The target is a response regulator transcription factor from Chloroflexota, possibly a single domain of it.

Target sequence: MPATILIVEDHDVVRKSLREWLGAVFPSFDLVEAATGEEAVTLARERPLRAVVMDIGLPQMSGIEATRRIKQAAPATEVVILTIHEGAAYRADATAAGASAYVPKRKMRALLVPTLTALLRTQEESCAAA

Starting minibinder sequence: GEEEEEEEEEEEELIELRIDLLIAGRELAKKGKYTKKLKRLIKNLMKALKKKDRKYILKYYKELADEDEFIREFYEEYKKEQ

The predicted pose of the binder on its target:
Amino acid sequence: MPATILIVEDHDVVRKSLREWLGAVFPSFDLVEAATGEEAVTLARERPLRAVVMDIGLPQMSGIEATRRIKQAAPATEVVILTIHEGAAYRADATAAGASAYVPKRKMRALLVPTLTALLRTQEESCAAA
Amino acid sequence: GEEEEEEEEEEEELIELRIDLLIAGRELAKKGKYTKKLKRLIKNLMKALKKKDRKYILKYYKELADEDEFIREFYEEYKKEQ
């Protein structure tokens, strides 16, 4: 079964466009979507997720809180924050919650794919060594 | 091979730019800054993206960037890749 990447974004068209893009870049992965942090946490508890692309500005539960809960439930899951927020406090909170990387949305085109590629390769090496 | 790779890269760039514009438009709407002029420019840029018309993509994107500082940040990142 292919490994899964979860895309968490509350805006339907943005979320589906991200899935289309990342699906083209990572065709061997299963791409799934969540519109809320709560849904993302539920999915992380129900099935193994290799990586999560997480927006911070979600309704109700923030992406930072969702990240914390996902990392508690599934420590091996890599979480990449993708957000419009660039303040140092947001970065610190994301790091404390266990995020593997932090990508500002305005730099998405330059950074998101290389960041995911590096994380997916690194975790594969860790698994092989175990 | 080269023509197919170039087309694939161009299509990926257009998808990425579409995502940037959707993000930018949403943020402007949330801030109450989504004026009729900005809505029209975004629509025109989206049409240019669907037609893969690079000249009009650049034209409308620059016009958008001139109207709003937040959009200009996205445009400046896009220009670095051109």
């Amino acid at each position: 079964m292919p490994a899964t990447i979860l895309i968490v974004e509350d805006h339907d068209v943005v979320r589906k466009s991200l899935r289309e893009w990342l699906g083209a870049v990572f065709p061997s992965f299963d791409l799934v979507e969540a519109a809320t942090g709560e849904e993302a946490v539920t999915l992380a508890r129900e099935r193994p997720l290799r990586a999560v692309v997480m927006d911070i500005g979600l309704p109700q539960m923030s992406g930072i809180e969702a990240t914390r809960r996902i990392k508690q439930a599934a420590p091996a899951t890599e979480v990449v924050i993708l957000t419009i927020h660039e303040g140092a406090a947001y970065r610190a909170d994301a790091t404390a919650a266990g995020a593997s990387a932090y990508v500002p949305k305005r730099k998405m085109r330059a950074l998101l794919v290389p960041t995911l590629t590096a994380l997916l390769r690194t975790q594969e090496e860790s698994c092989a060594a175990a | 091979g080269e023509e197919e790779e170039e087309e694939e890269e161009e299509e990926e760039e257009l998808i990425e730019l579409r995502i940037d514009l959707l993000i930018a438009g949403r943020e402007l709407a949330k801030k109450g800054k989504y004026t009729k002029k900005l809505k029209r420019l975004i629509k025109n840029l989206m049409k240019a993206l669907k037609k893969k018309d690079r000249k009009y993509i650049l034209k409308y994107y620059k016009e958008l960037a001139d109207e709003d500082e937040f959009i200009r940040e996205f445009y400046e990142e896009y220009k670095k890749e051109q």

The structures described here, and the binding outcomes drawn from them, are all computed rather than measured.

May I ask whether Glu81Ser in the binder is bad news for predicted binding?

Prediction: No, neither good nor bad. Glu81, in the binder's fourth helix, lies against target Arg109 and forms a salt bridge with it. Serine offers a hydrogen bond instead, which suggests the charge is dispensable. The starting design remains the parent sequence, the best so far, on which each step builds.

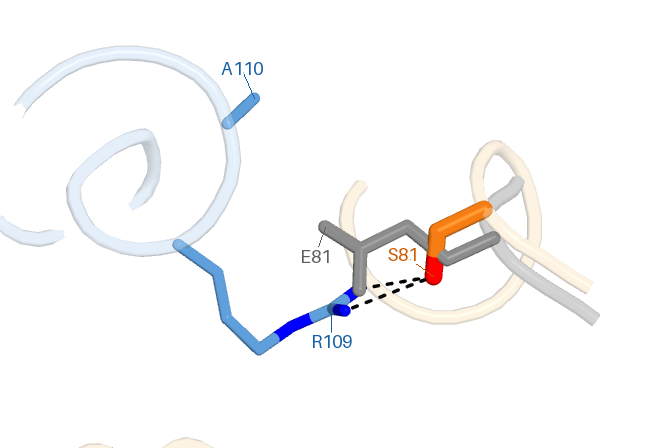
Glu81Ser beside target Arg109 and Ala110, with the old side chain gray, the new one orange and target residues blue. Here and below, any dashes link polar atoms that lie close in one sampled model; the description keeps to bonds found in a majority of the models.

Is Phe74Gln expected to increase the binder's affinity for the target?

Prediction: No; a decrease is expected. Phe74, also in the fourth helix, rests on target Lys105 and Arg106. With glutamine, the binder cannot be placed reliably. The long hydrocarbon stems of those target residues probably suit a flat ring better than a flexible amide. Phe74 stays.

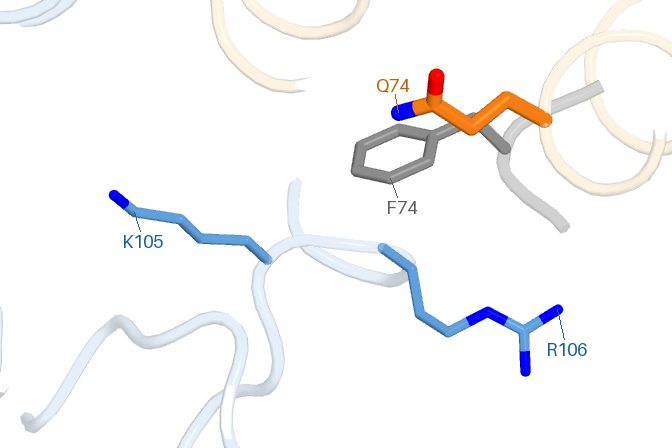
Phe74Gln with target Lys105 and Arg106.

Is binding to the target diminished in the Glu81Leu variant?

Prediction: No, it is about the same. Leucine still leans on target Arg109 but cannot form a salt bridge, a further sign that this charge pair adds little. The parent sequence is unchanged.

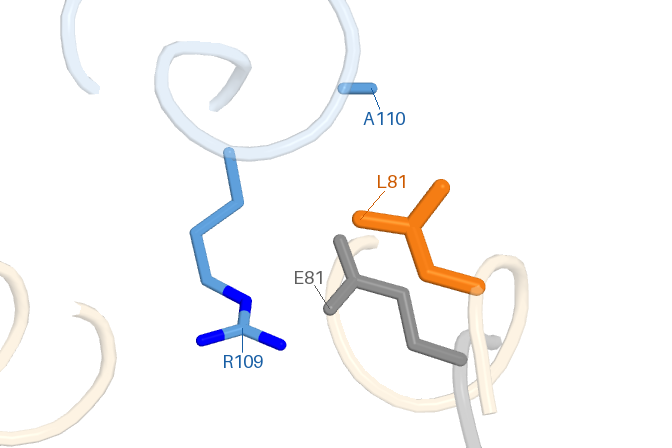
Glu81Leu with target Arg109 and Ala110.

Would Glu16Val + Arg18Lys be bad news for binding?

Prediction: No, it's very good news. Both positions lie in the binder's first helix. Valine gives up Glu16's hydrogen bond to target Trp21 but still sits against Trp21 and Arg109. Lys18 only grazes target Ser17, to which Arg18 hydrogen-bonds, and binder Ile15 gains contact with target Glu20. A nonpolar side chain may suit the tryptophan ring better than a partly buried charge, though neither substitution is tested alone. Both enter the parent sequence.

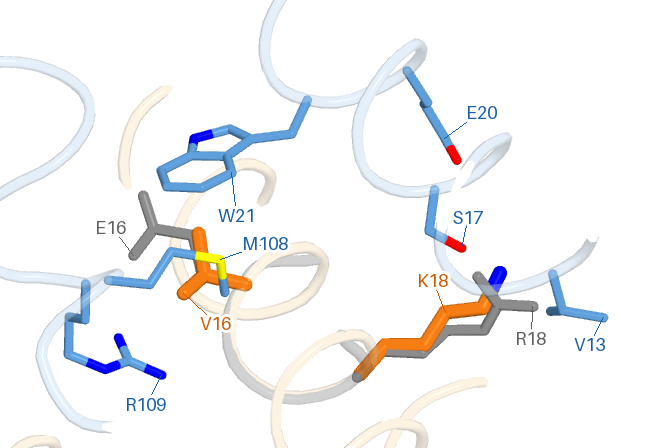
Glu16Val + Arg18Lys with target Ser17, Glu20, Trp21 and Arg109.

Should Asp20Leu + Phe70Arg raise the predicted affinity?

Prediction: No; it is expected to fall. In the first helix, Asp20's salt bridge to target Arg109 gives way to leucine packing on target Met108. Position 70 hardly reaches target Ile84 before or after. Binder Phe74 also loses touch with target Lys105, and binder Tyr78 with target Arg109. The missing bridge is a plausible cause, but Arg70 may contribute. Neither is kept.

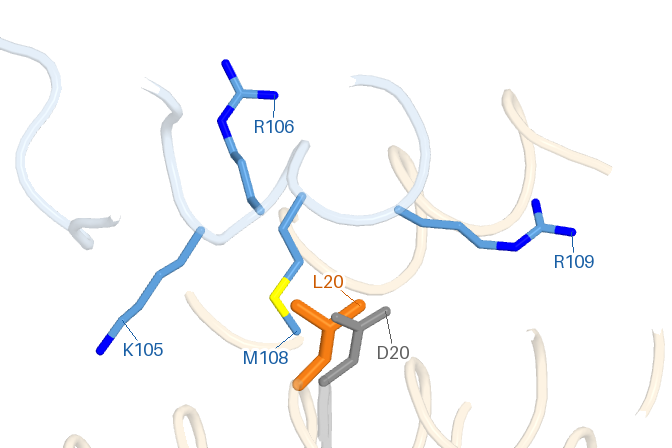
Asp20Leu with target Lys105, Arg106, Met108 and Arg109.

Is binding diminished in the Glu8Arg + Glu12Leu variant?

Prediction: No; it is enhanced. Early in the first helix, Glu8 has no lasting target contact, whereas arginine reaches the backbone of target Ala24 with a hydrogen bond. Glu12 packs against and hydrogen-bonds to target Trp21; leucine lightly brushes target Trp21, Ala24 and Val25. The new bond, the removal of acid beside a nonpolar patch, or both may help. The pair is carried forward.

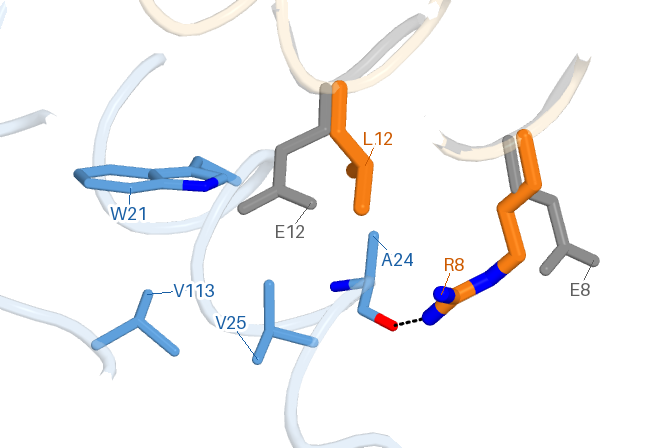
Glu8Arg + Glu12Leu with target Trp21, Ala24 and Val25.

May I ask whether Ile19Asn + Phe74Tyr is bad news for binding?

Prediction: Yes, it's very bad news. Ile19, in the first helix, nestles among target Ser17, Leu18, Trp21 and Met108, while Phe74 covers target Lys105 and Arg106. The variant has no dependable modelled placement. A polar amide in that largely oily hollow seems more disruptive than a hydroxyl added to a ring, but this step cannot separate them. Both are discarded.

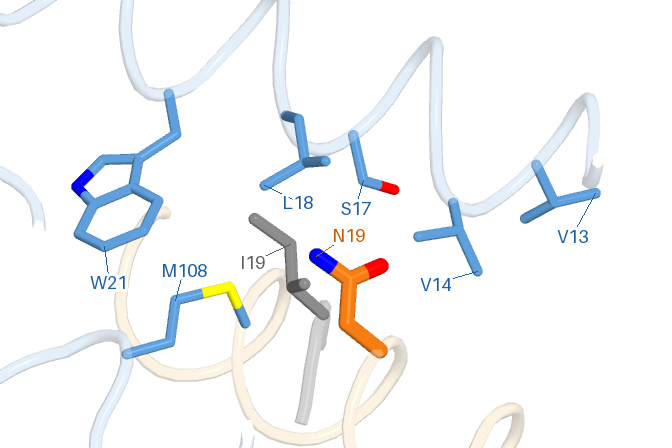
Ile19Asn with target Ser17, Leu18, Trp21 and Met108.

Is Lys18Thr + Asp20Trp + Glu81Tyr expected to increase affinity?

Prediction: No; a large decrease is expected. In the parent sequence, Lys18 skims target Ser17, and Asp20 and Glu81 both form salt bridges with target Arg109. The variant settles into no trustworthy arrangement, so its contacts are unknown. Replacing both acids with bulky rings may crowd the arginine and leave its charge poorly matched. None of the three is retained.

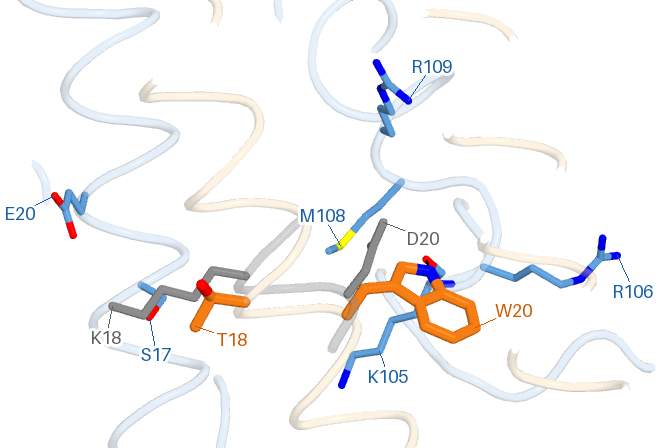
Lys18Thr + Asp20Trp with target Ser17, Glu20, Met108 and Arg109.

Is binding diminished in the Leu22Ala variant?

Prediction: No; it is enhanced. Leu22, in the first helix, touches target Val13 and Val14, and alanine keeps only Val13. Elsewhere, binder Glu77 gains contact with target Lys107, while binder Ile19 loses target Trp21 and binder Glu73 loses its salt bridge to target Arg106. These contacts do not explain the gain; perhaps a smaller side chain lets the helix seat more comfortably. Ala22 joins the parent sequence.

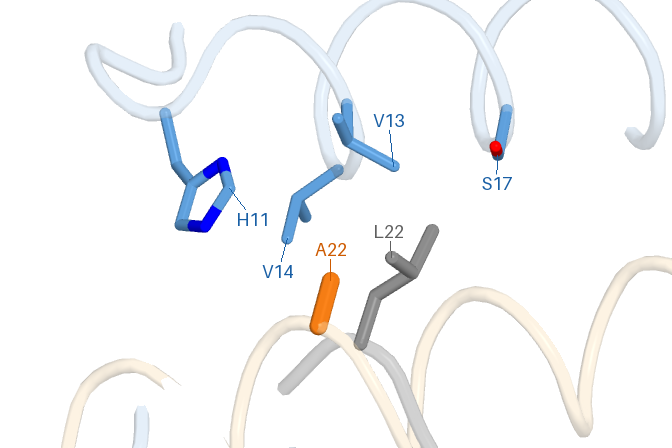
Leu22Ala with target His11, Val13, Val14 and Ser17.

Would Ile19Gln + Phe70Leu be bad news for binding?

Prediction: Yes, very bad news. Glutamine keeps Ile19's contacts with target Ser17, Leu18 and Met108, adds Trp21 and hydrogen-bonds to the backbone of Leu18. Leu70, like Phe70, rests on target Ile84. However, binder Glu77 loses its packing and salt bridge with target Arg106, although binder Glu73 regains a bridge there. One hydrogen bond may not repay the cost of burying an amide, though Leu70 could share the blame. The parent sequence stands.

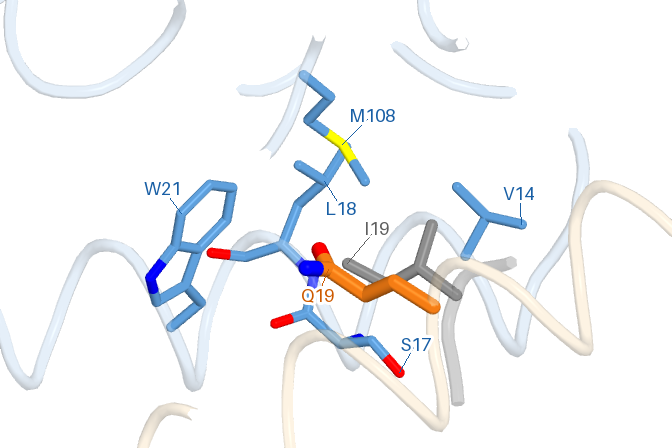
Ile19Gln with target Ser17, Leu18, Trp21 and Met108.

Should Leu45Val + Phe74Tyr + Glu81Ser raise the predicted affinity?

Prediction: Yes, an increase is expected. Tyrosine preserves the ring's packing on target Lys105 and Arg106 and adds a hydrogen bond to the Arg106 backbone. Ser81 stays against target Arg109, and position 45, in the second helix, has no stable target contact with either residue. Tyr74 is the likeliest contributor, though it is not isolated. Its presence here also points to Asn19 as the trouble in Ile19Asn + Phe74Tyr. All three substitutions are adopted.

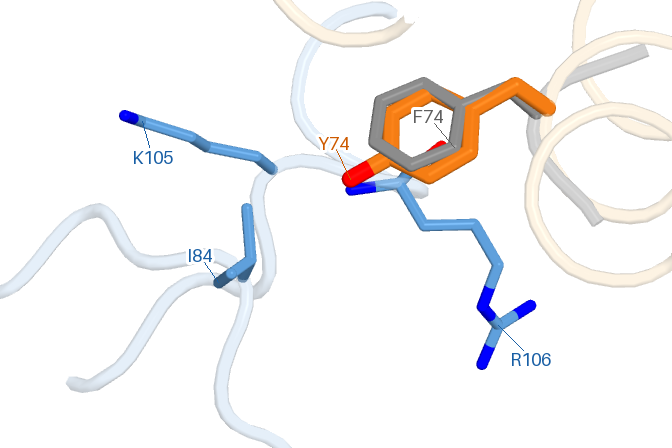
Phe74Tyr with target Ile84, Lys105 and Arg106.

Is binding diminished in the Glu73Phe + Tyr78Gly variant?

Prediction: Yes, greatly diminished. Phe73 still lies on target Arg106 and removes a like-charge pairing with target Glu86, but forfeits Glu73's salt bridge to Arg106. Glycine all but abandons Tyr78's contact with target Arg109, and binder Tyr74 loses its hydrogen bond. Glycine also tends to loosen helices, so the fourth helix may suffer in both shape and grip. Neither substitution goes forward.

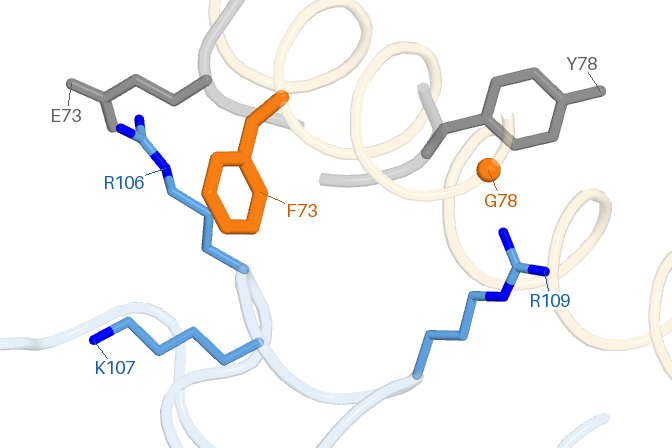
Glu73Phe + Tyr78Gly with target Arg106, Lys107 and Arg109.

May I ask whether Leu64Ala is bad news for binding?

Prediction: No, neither good nor bad. Position 64, in the third helix, makes no persistent target contact as leucine or alanine, which may be why it matters little. Binder Glu77 picks up a salt bridge to target Lys107 without evident benefit. Leu64 remains.

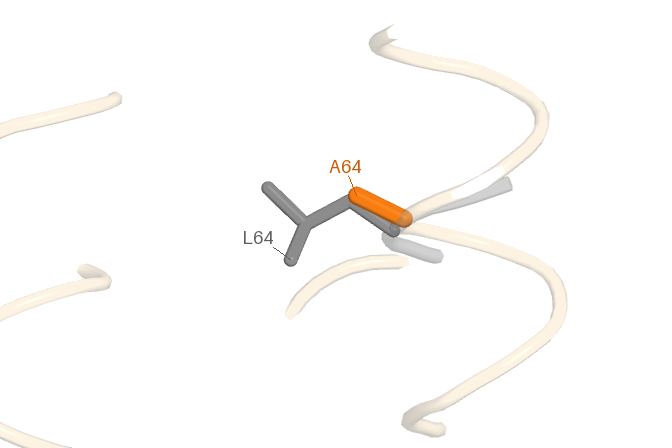
Leu64Ala, with no target residue close enough to be drawn.

Is Glu13Asp + Tyr34Phe expected to increase affinity?

Prediction: No; essentially no change is expected. Glu13, in the first helix, scarcely meets target Arg109, while aspartate forms a salt bridge and a backbone hydrogen bond with it. Position 34, in a loop, stays off the interface. Another acid may add little when binder Asp20 already pairs with that arginine. The parent sequence is kept.

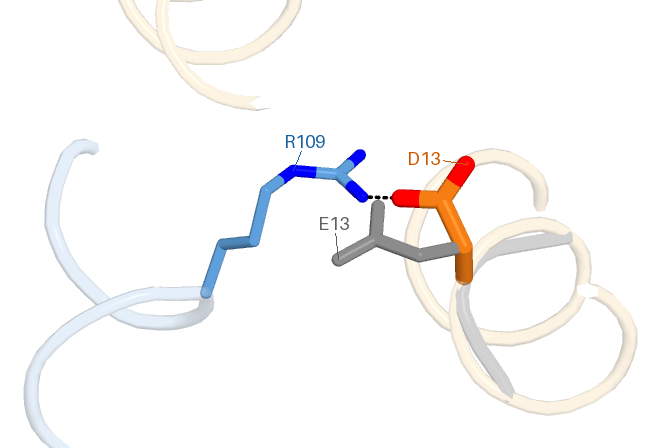
Glu13Asp with target Arg109.

Is binding diminished in the Ile15Met + Ile19Val + Arg26Ile variant?

Prediction: Yes, diminished. All three sit in the first helix. Met15 holds on to target Trp21 but trades Ser17 and Glu20 for Ala24. Val19 keeps Ile19's neighbors and adds target Trp21. Ile26 still touches target His11 but cannot reproduce Arg26's salt bridges to target Glu9 and Asp10. Leaving those acids unpaired is a likely cost, although the effects cannot be separated. The set is dropped.

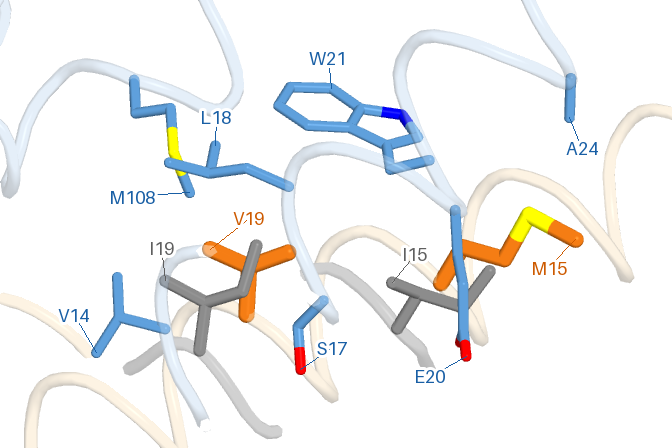
Ile15Met + Ile19Val with target Ser17, Leu18, Glu20, Trp21, Ala24 and Met108.

Would Leu17Thr be bad news for binding?

Prediction: Yes, it's bad news. Binder Leu17 only just reaches target Arg109, and threonine hydrogen-bonds to it. Yet binder Tyr74 loses its bond to the target Arg106 backbone, and binder Ile15 leaves target Ser17. Threonine is less suited to helices than leucine and may shift the first helix, though the contacts leave the cause uncertain. Leu17 stays.

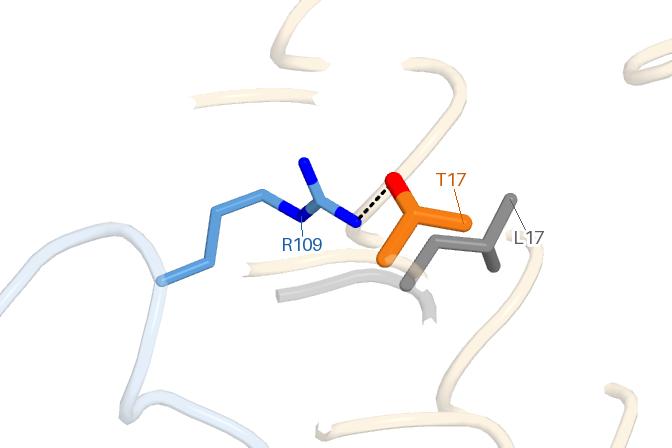
Leu17Thr with target Arg109.

The best design overall is the parent sequence left by the Leu45Val + Phe74Tyr + Glu81Ser step, which also carries Glu8Arg + Glu12Leu + Glu16Val + Arg18Lys + Leu22Ala. It is predicted to bind far better than the starting design, with a confidently modelled interface.

Final sequence: GEEEEEEREEELELIVLKIDLAIAGRELAKKGKYTKKLKRLIKNVMKALKKKDRKYILKYYKELADEDEFIREYYEEYKKSQ

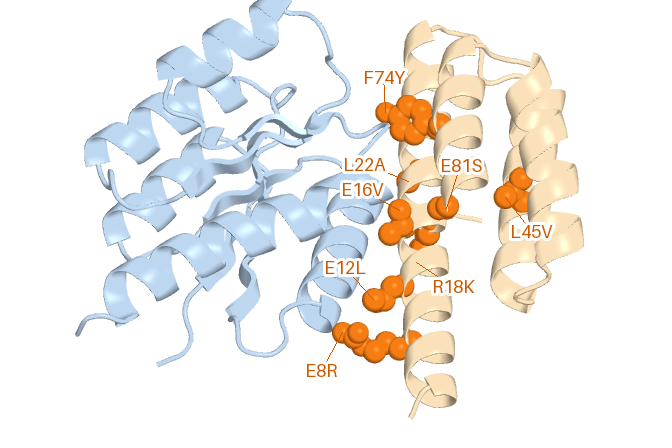
The whole final complex, with the target pale blue, the binder pale orange and side chains that differ from the start as orange spheres.

What, then, does this target want from a binder?

The predictions favor a first helix that presents nonpolar side chains at binder positions 12, 15, 16 and 19 to the patch around target Leu18, Trp21 and Met108, with a small residue at 22 facing target Val13. Polar anchors flank this core: binder Arg8 at the target Ala24 backbone, binder Asp20 at target Arg109, and binder Arg26 at target Glu9 and Asp10. In the fourth helix, they favor an aromatic ring at 74, probably tyrosine, over target Lys105 and Arg106, acids at 73 and 77 beside Arg106, and Tyr78 against target Arg109. Binder position 81 accepts glutamate, serine or leucine.

Much of this rests on combined substitutions, but the predictions argue against amides at binder positions 19 and 74, threonine at 17, glycine at 78, and giving up the charges at 20, 26 or 73. They also suggest that an extra hydrogen bond or salt bridge to target Arg109 is no reason in itself to expect tighter binding.